# Reading the interface of a minibinder for a putative nickel-responsive regulator

The starting design is an 89-residue minibinder that lies across the β-sheet of its target, a putative nickel-responsive regulator.

Target sequence: MTVERVGVSFEPDLLSKFDELIKKKGYENRSEAIRDLVRKYLIENEIEEEGKVIGTITIIYDHEVSNVTDKLLHIQHHHYTEIFSTTHVHVNEHRCLEVIIVRGEAKNVRRLADNIKAIKGVKHGELVLTKTSI

Starting design: SNRLLMTVTIDLKDGTKAIIIVTKDDDGDVNVRIEHGDKVEDYVFTLAEAQSLSFLGRIFLLALKLSDDDPKKVRVEVLDREELFAPFQ

Here is the predicted structure of the unmutated complex.
């Protein structure tokens, strides 16, 4: 097992925040933390370019916007993805959180997430993916 | 003292349960504890990380994987809605 050394430059405030965070996360040093970040990024790119994925599309939407719920249901009839909804939580009187579980080809899942985030009334949205292990 | 924000309970294939416990400590950091069988894992996040949609999505994705991809086996209880969702209100 061998390693190659590389130098990287960080803004001081950024590096200070990074060091504090990785200490809290239990890393012994920067190199260990950076290697894990690089591995994660490589896995994410492999998933994006190839194959079946499973993930969550987590959104916050204003349920008082006309037809937002109907538009969410309509867009989920995308025939290239399997869609399961697991969680519906009120954020406040006007906004709901919904976690939409999706399975399908990575390209189709990313496009679905983008389309959902574009619905009028959807205020925030984020996609998290991983390779299916089943 | 830790302030309980959210729990996620997962029914496992073998009939037992796993639980994900999200708490906030006095320094403002958020702890995620995962109890699965005899294993207990703890992870620390800043408050800002824990108040993001990607954090919530990762928690539910983990719960889904533990449930063997069966969302009906995942139950969520939000115990401090105001603190958990502060940036989205």
């Amino acid at each position: 097992m061998t390693v190659e050394r590389v130098g990287v430059s960080f803004e001081p405030d950024l590096l200070s925040k990074f060091d504090e965070l990785i200490k809290k996360k239990g890393y012994e040093n920067r190199s260990e933390a950076i290697r894990d970040l690089v591995r994660k990024y490589l896995i994410e790119n492999e998933i994006e370019e190839e194959g079946k994925v499973i993930g969550t599309i987590t959104i916050i939407y204003d349920h008082e916007v006309s037809n937002v719920t109907d538009k969410l249901l309509h867009i989920q009839h995308h025939h290239y993805t399997e869609i399961f909804s697991t969680t519906h939580v009120h954020v406040n009187e006007h906004r709901c959180l919904e976690v939409i579980i999706v399975r399908g080809e990575a390209k189709n899942v990313r496009r679905l997430a983008d389309n959902i985030k574009a619905i009028k009334g959807v205020k925030h949205g984020e996609l998290v993916l991983t390779k299916t292990s089943i | 003292s830790n302030r309980l924000l959210m729990t996620v309970t997962i029914d496992l294939k073998d009939g037992t349960k796993a639980i994900i416990i999200v708490t906030k400590d006095d320094d403002g950091d958020v702890n995620v504890r995962i109890e699965h069988g005899d294993k207990v894992e703890d992870y620390v996040f800043t408050l800002a990380e824990a108040q993001s949609l990607s954090f919530l999505g990762r928690i539910f994705l983990l719960a889904l994987k533990l449930s063997d991809d069966d969302p009906k086996k995942v139950r969520v209880e939000v115990l401090d809605r105001e603190e958990l969702f502060a940036p989205f209100q």

The binder's second helix covers target Ile54, Val99 and Ile101, while its third helix reaches target Val89, Val91 and Leu97. All structures and binding effects here are computed estimates that would need confirming by experiment. Each trial edits the best design so far, called the incumbent.

## Trial 1: Leu53 to Val

Problem: What is the expected effect of Leu53 to Val on binding?

Solution: It is expected to diminish binding greatly. From a binder loop, Leu53 rests against target Thr58, Ile60, His124, Gly125 and Glu126. The variant has no reliable placement; valine is probably too short to span this patch.

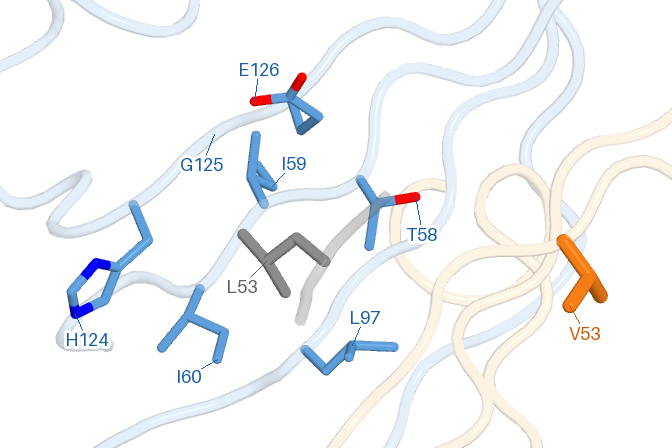
Leu53 to Val overlaid on the earlier pose, with the old side chain gray, the new one orange, and target residues including Thr58, Ile60 and His124 blue. These views use one predicted model apiece and draw its polar contacts as dashes; the text goes by what most predictions agree on, which may be fewer bonds.

## Trial 2: Phe85 to Tyr

Problem: Is complex formation favoured or disfavoured by Phe85 to Tyr?

Solution: Disfavoured, by prediction. Phe85, in the binder's third helix, contacts target Val89, Val91 and Leu97. The variant's pose is uncertain, but this nonpolar patch plausibly offers the added hydroxyl no partner.

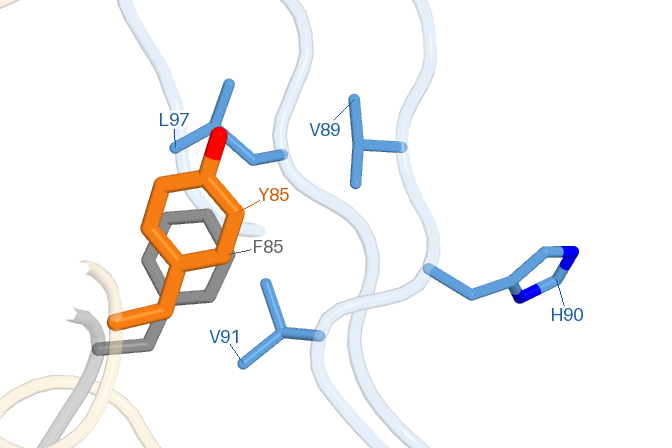
Phe85 to Tyr beside target Val89, Val91 and Leu97.

## Trial 3: Phe88 to Leu

Problem: Would Phe88 to Leu give us a better binder?

Solution: No, a far worse one is predicted. Phe88, also in the third helix, touches target Ile60 and His124 and makes a backbone hydrogen bond to target Arg95. No dependable pose emerges with leucine, suggesting that the broad ring matters.

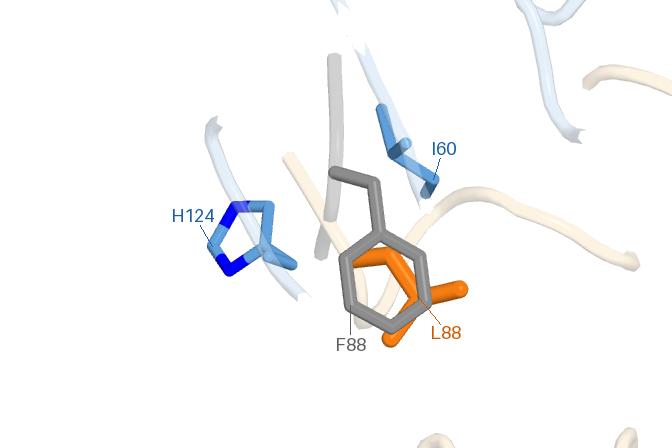
Phe88 to Leu overlaid on the earlier pose, near target Ile60 and His124.

## Trial 4: Leu53 to Pro and Arg81 to Pro

Problem: Is Leu53 to Pro with Arg81 to Pro favourable for binding?

Solution: Unfavourable, as modelled. Binder Leu53 fills the patch around target Ile60, while Arg81, in the third helix, meets target Val91 and hydrogen-bonds to the backbone of target His90. The variant cannot be placed reliably. Either proline could remove contacts or strain the backbone.

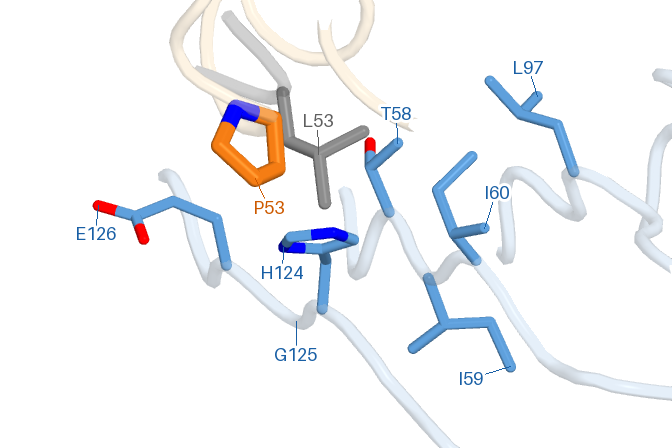
Leu53 to Pro beside target Thr58, Ile60 and His124.

## Trial 5: Thr46 to Met and Lys65 to Tyr

Problem: Does Thr46 to Met with Lys65 to Tyr make a stronger binder than the incumbent?

Solution: No, it is computed to be weaker. Binder Thr46, in a loop, only grazes target Leu21, and Lys65, in the second helix, brushes target Thr130. The new pose is unresolved, and these marginal contacts do not explain the loss.

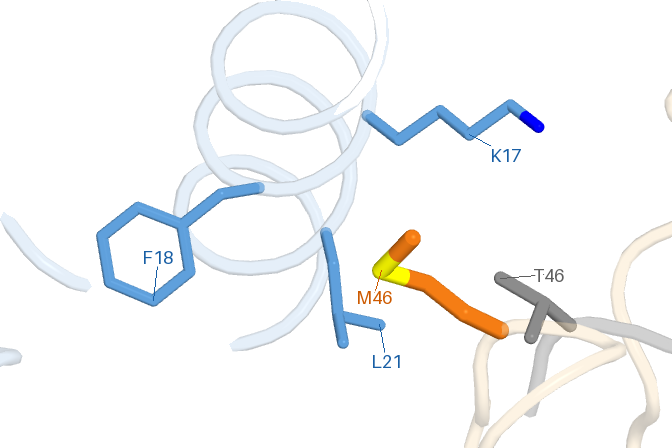
Thr46 to Met near target Lys17, Phe18 and Leu21.

## Trial 6: Phe60 to Met and Asp69 to Glu

Problem: With Phe60 to Met and Asp69 to Glu, does the binder hold on as well as before?

Solution: Yes, and even better by prediction, so both edits carry forward. In the second helix, Met60 keeps the contact with target Val99. In a loop, Glu69 retains the salt bridge to target Arg103, adds hydrogen bonds with target Arg103, Thr132 and Ser133, and touches target Ile54.

Elsewhere, binder Arg58 no longer sits near the like charge of target Lys40, and binder Pro71 leaves target Phe84. Glutamate's longer reach may help, but neither edit is tested alone.

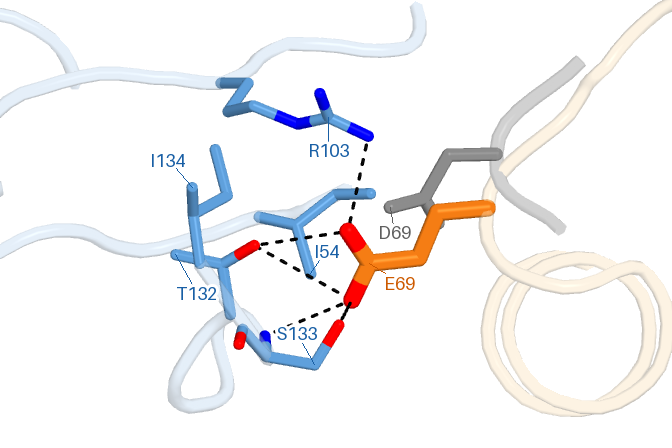
Asp69 to Glu beside target Ile54, Arg103, Thr132 and Ser133.

## Trial 7: Gly57 to Thr

Problem: What should we expect from Gly57 to Thr?

Solution: A large drop in predicted binding. Gly57, in the second helix, lies close enough for a backbone hydrogen bond to target Thr56. The variant finds no convincing pose, perhaps because a side chain has no room here.

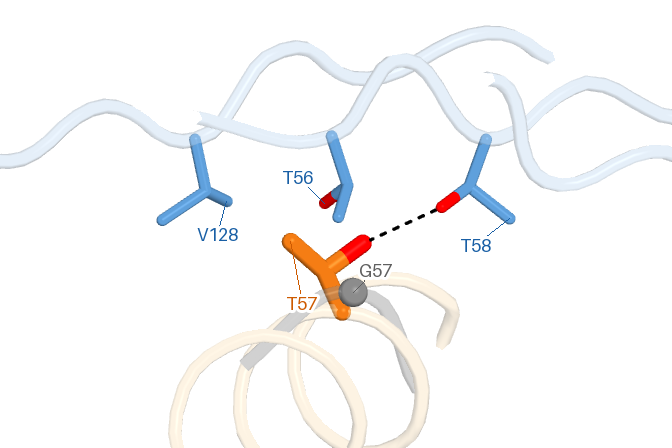
Gly57 to Thr beside target Thr56, Thr58 and Val128.

## Trial 8: Leu61 to Tyr

Problem: Does Leu61 to Tyr favour or disfavour the complex?

Solution: It disfavours the modelled complex. Leu61, in the second helix, covers target Ile54, Gly55, Val128 and Thr130; tyrosine meets target Ile54, Thr56 and Ile101. Despite some new contacts elsewhere, binder Gly57 and Glu69 lose their hydrogen bonds to target Thr56 and Thr132, respectively. The bulkier ring may shift the helix.

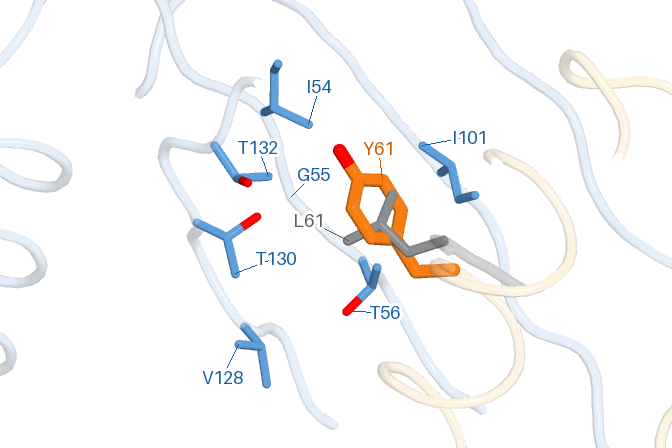
Leu61 to Tyr among target Ile54, Thr56, Ile101 and Val128.

## Trial 9: Ser54 to Ala

Problem: Would ordering Ser54 to Ala get us a better binder?

Solution: No, an equivalent one is predicted, and the incumbent stays. Either side chain at this second-helix position only skims target Glu126 and Val128, so the hydroxyl seems to contribute little.

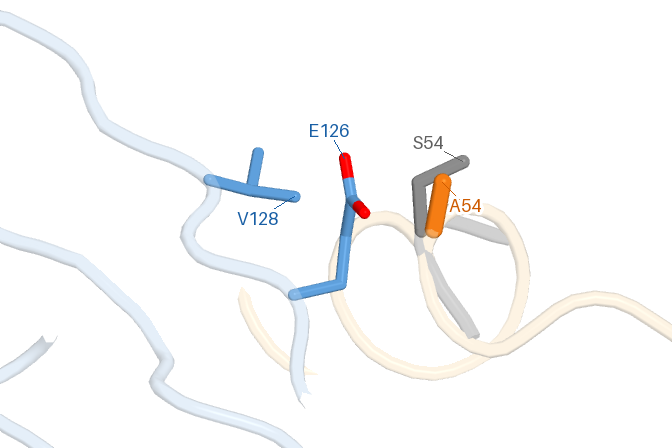
Ser54 to Ala near target Glu126 and Val128.

## Trial 10: Arg58 to Phe

Problem: Is Arg58 to Phe favourable or unfavourable for binding?

Solution: Unfavourable, as computed. Arg58, in the second helix, lies against target Val128, which phenylalanine hardly reaches. Binder Val78 also loses target Val89. A flexible chain may follow this surface better than a rigid ring.

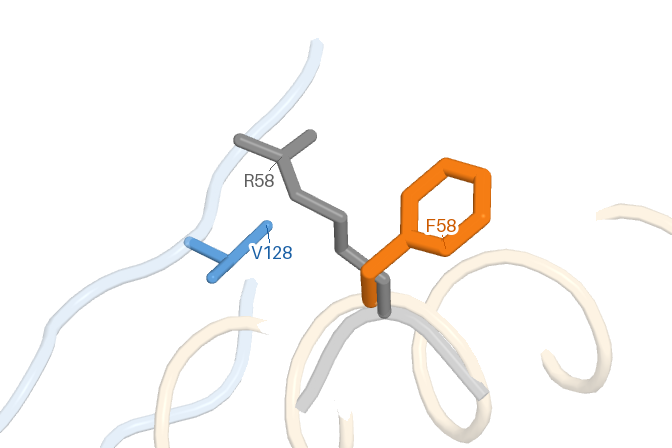
Arg58 to Phe near target Val128.

## Trial 11: Phe85 to Arg

Problem: Is the Phe85 to Arg variant stronger than the incumbent?

Solution: No, it is predicted to be far weaker, with no trustworthy pose. Arginine would bring charge to target Val89, Val91 and Leu97. Together with the tyrosine result, this suggests that the patch needs a nonpolar partner.

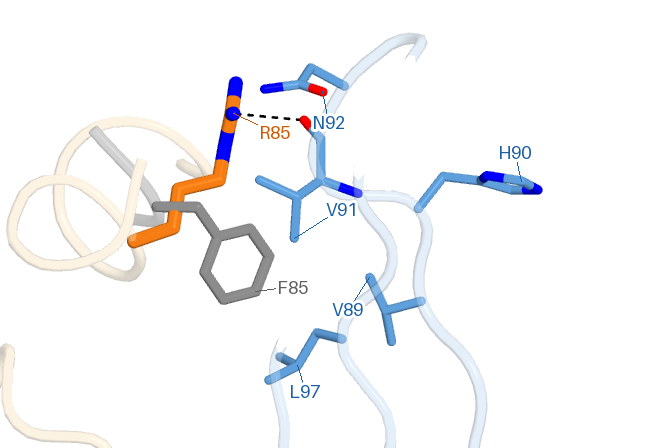
Phe85 to Arg beside target Val89, Val91 and Leu97.

## Trial 12: Gly57 to Leu

Problem: Does the Gly57 to Leu variant still hold the target as well?

Solution: No, its modelled hold is much poorer and its placement doubtful. Polar threonine and nonpolar leucine both fare badly opposite target Thr56, which points to crowding as the likely cause.

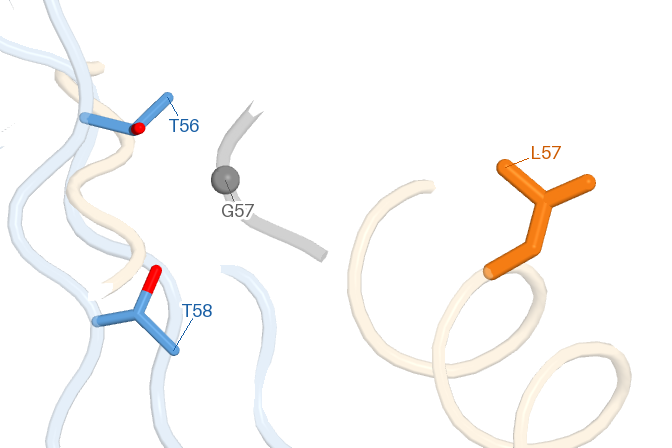
Gly57 to Leu overlaid on the earlier pose, near target Thr56 and Thr58.

## Trial 13: Phe88 to Leu

Problem: What effect is expected from Phe88 to Leu, now that the binder carries Met60 and Glu69?

Solution: It is again expected to diminish binding, though less severely. Leucine keeps target Ile60 but loses target His124 and the backbone hydrogen bond to target Arg95. Binder Val78 also parts from target Val89. The smaller side chain apparently fills only part of the site.

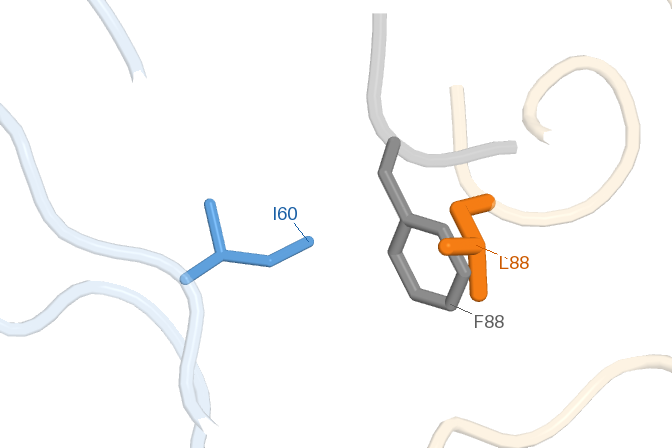
Phe88 to Leu near target Ile60, with the old binder overlaid on the new pose.

## Trial 14: Arg81 to Ser

Problem: Is complex formation favoured or disfavoured by Arg81 to Ser?

Solution: Favoured, by prediction, and Ser81 joins the incumbent. Arginine leans on target His90 and Val91 and hydrogen-bonds to the His90 backbone, whereas serine merely brushes target Val89 and His90.

Elsewhere, binder Gln89 gains a hydrogen bond to the backbone of target Val91, and binder Ser54 and Pro71 meet target Glu126 and Phe84, respectively. Other contacts lapse, including binder Phe85 with target Val89. A smaller residue may let the binder settle differently.

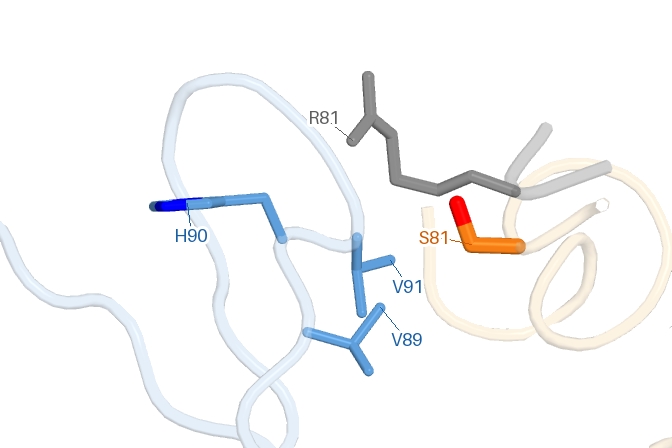
Arg81 to Ser beside target Val89, His90 and Val91.

## Trial 15: Asp70 to Pro

Problem: Would Asp70 to Pro give us a better binder than we have now?

Solution: Yes, a better one is predicted, and the edit is kept. In its loop, Asp70 has no steady target contact, while proline lightly touches target Phe84 and Ile134. Binder Leu53, Met60 and Val76 gain contacts with target Glu126, Thr87 and Val89, respectively; losses include binder Gly57's hydrogen bond to target Thr56. Proline may help indirectly by stiffening the loop.

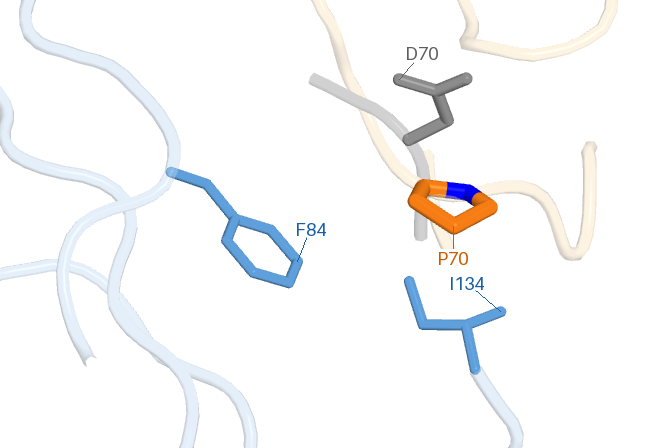
Asp70 to Pro near target Phe84 and Ile134.

## Trial 16: Ser81 to Thr

Problem: Is Ser81 to Thr favourable or unfavourable for binding?

Solution: Neither; the prediction looks neutral, so serine stays. Threonine makes fuller contact with target Val91, but binder Gln89 loses its hydrogen bond to target Asn92. The changes may cancel.

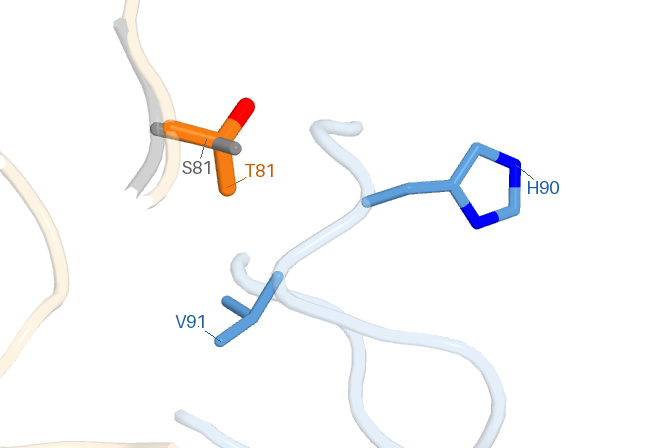
Ser81 to Thr beside target His90 and Val91.

## What this target wants from a binder

The best design comes from trial 15 and carries Phe60 to Met, Asp69 to Glu, Asp70 to Pro and Arg81 to Ser. It is predicted to bind far better than the start, with a confidently modelled interface.

Final design: SNRLLMTVTIDLKDGTKAIIIVTKDDDGDVNVRIEHGDKVEDYVFTLAEAQSLSFLGRIMLLALKLSDEPPKKVRVEVLDSEELFAPFQ

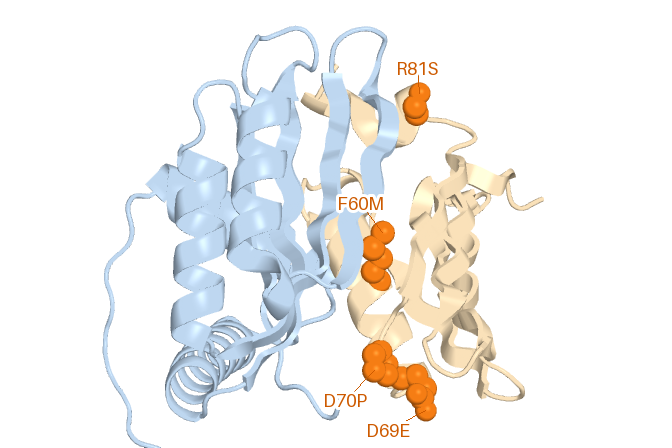
The final complex, with the target pale blue, the binder pale orange and side chains that differ from the start as orange spheres.

The predictions favour well-fitted nonpolar side chains across the target's sheet: binder Leu53 against target Thr58 and Ile60, Leu61 against target Ile54 and Val128, Phe85 against target Val89, Val91 and Leu97, and Phe88 against target Ile60. They also favour glycine at binder position 57, probably for its size, since its hydrogen bond is absent from the best design.

Around this core, they favour a binder with arginine over phenylalanine at 58, proline at 70, and serine or threonine at 81. Met60 and Glu69 are supported only as a pair, and Glu69's contacts are not evident in the final interface.

In the binder, the predictions argue against adding a side chain at 57, shrinking 53 or 88, placing a bulky ring at 61, or bringing polarity or charge to 85.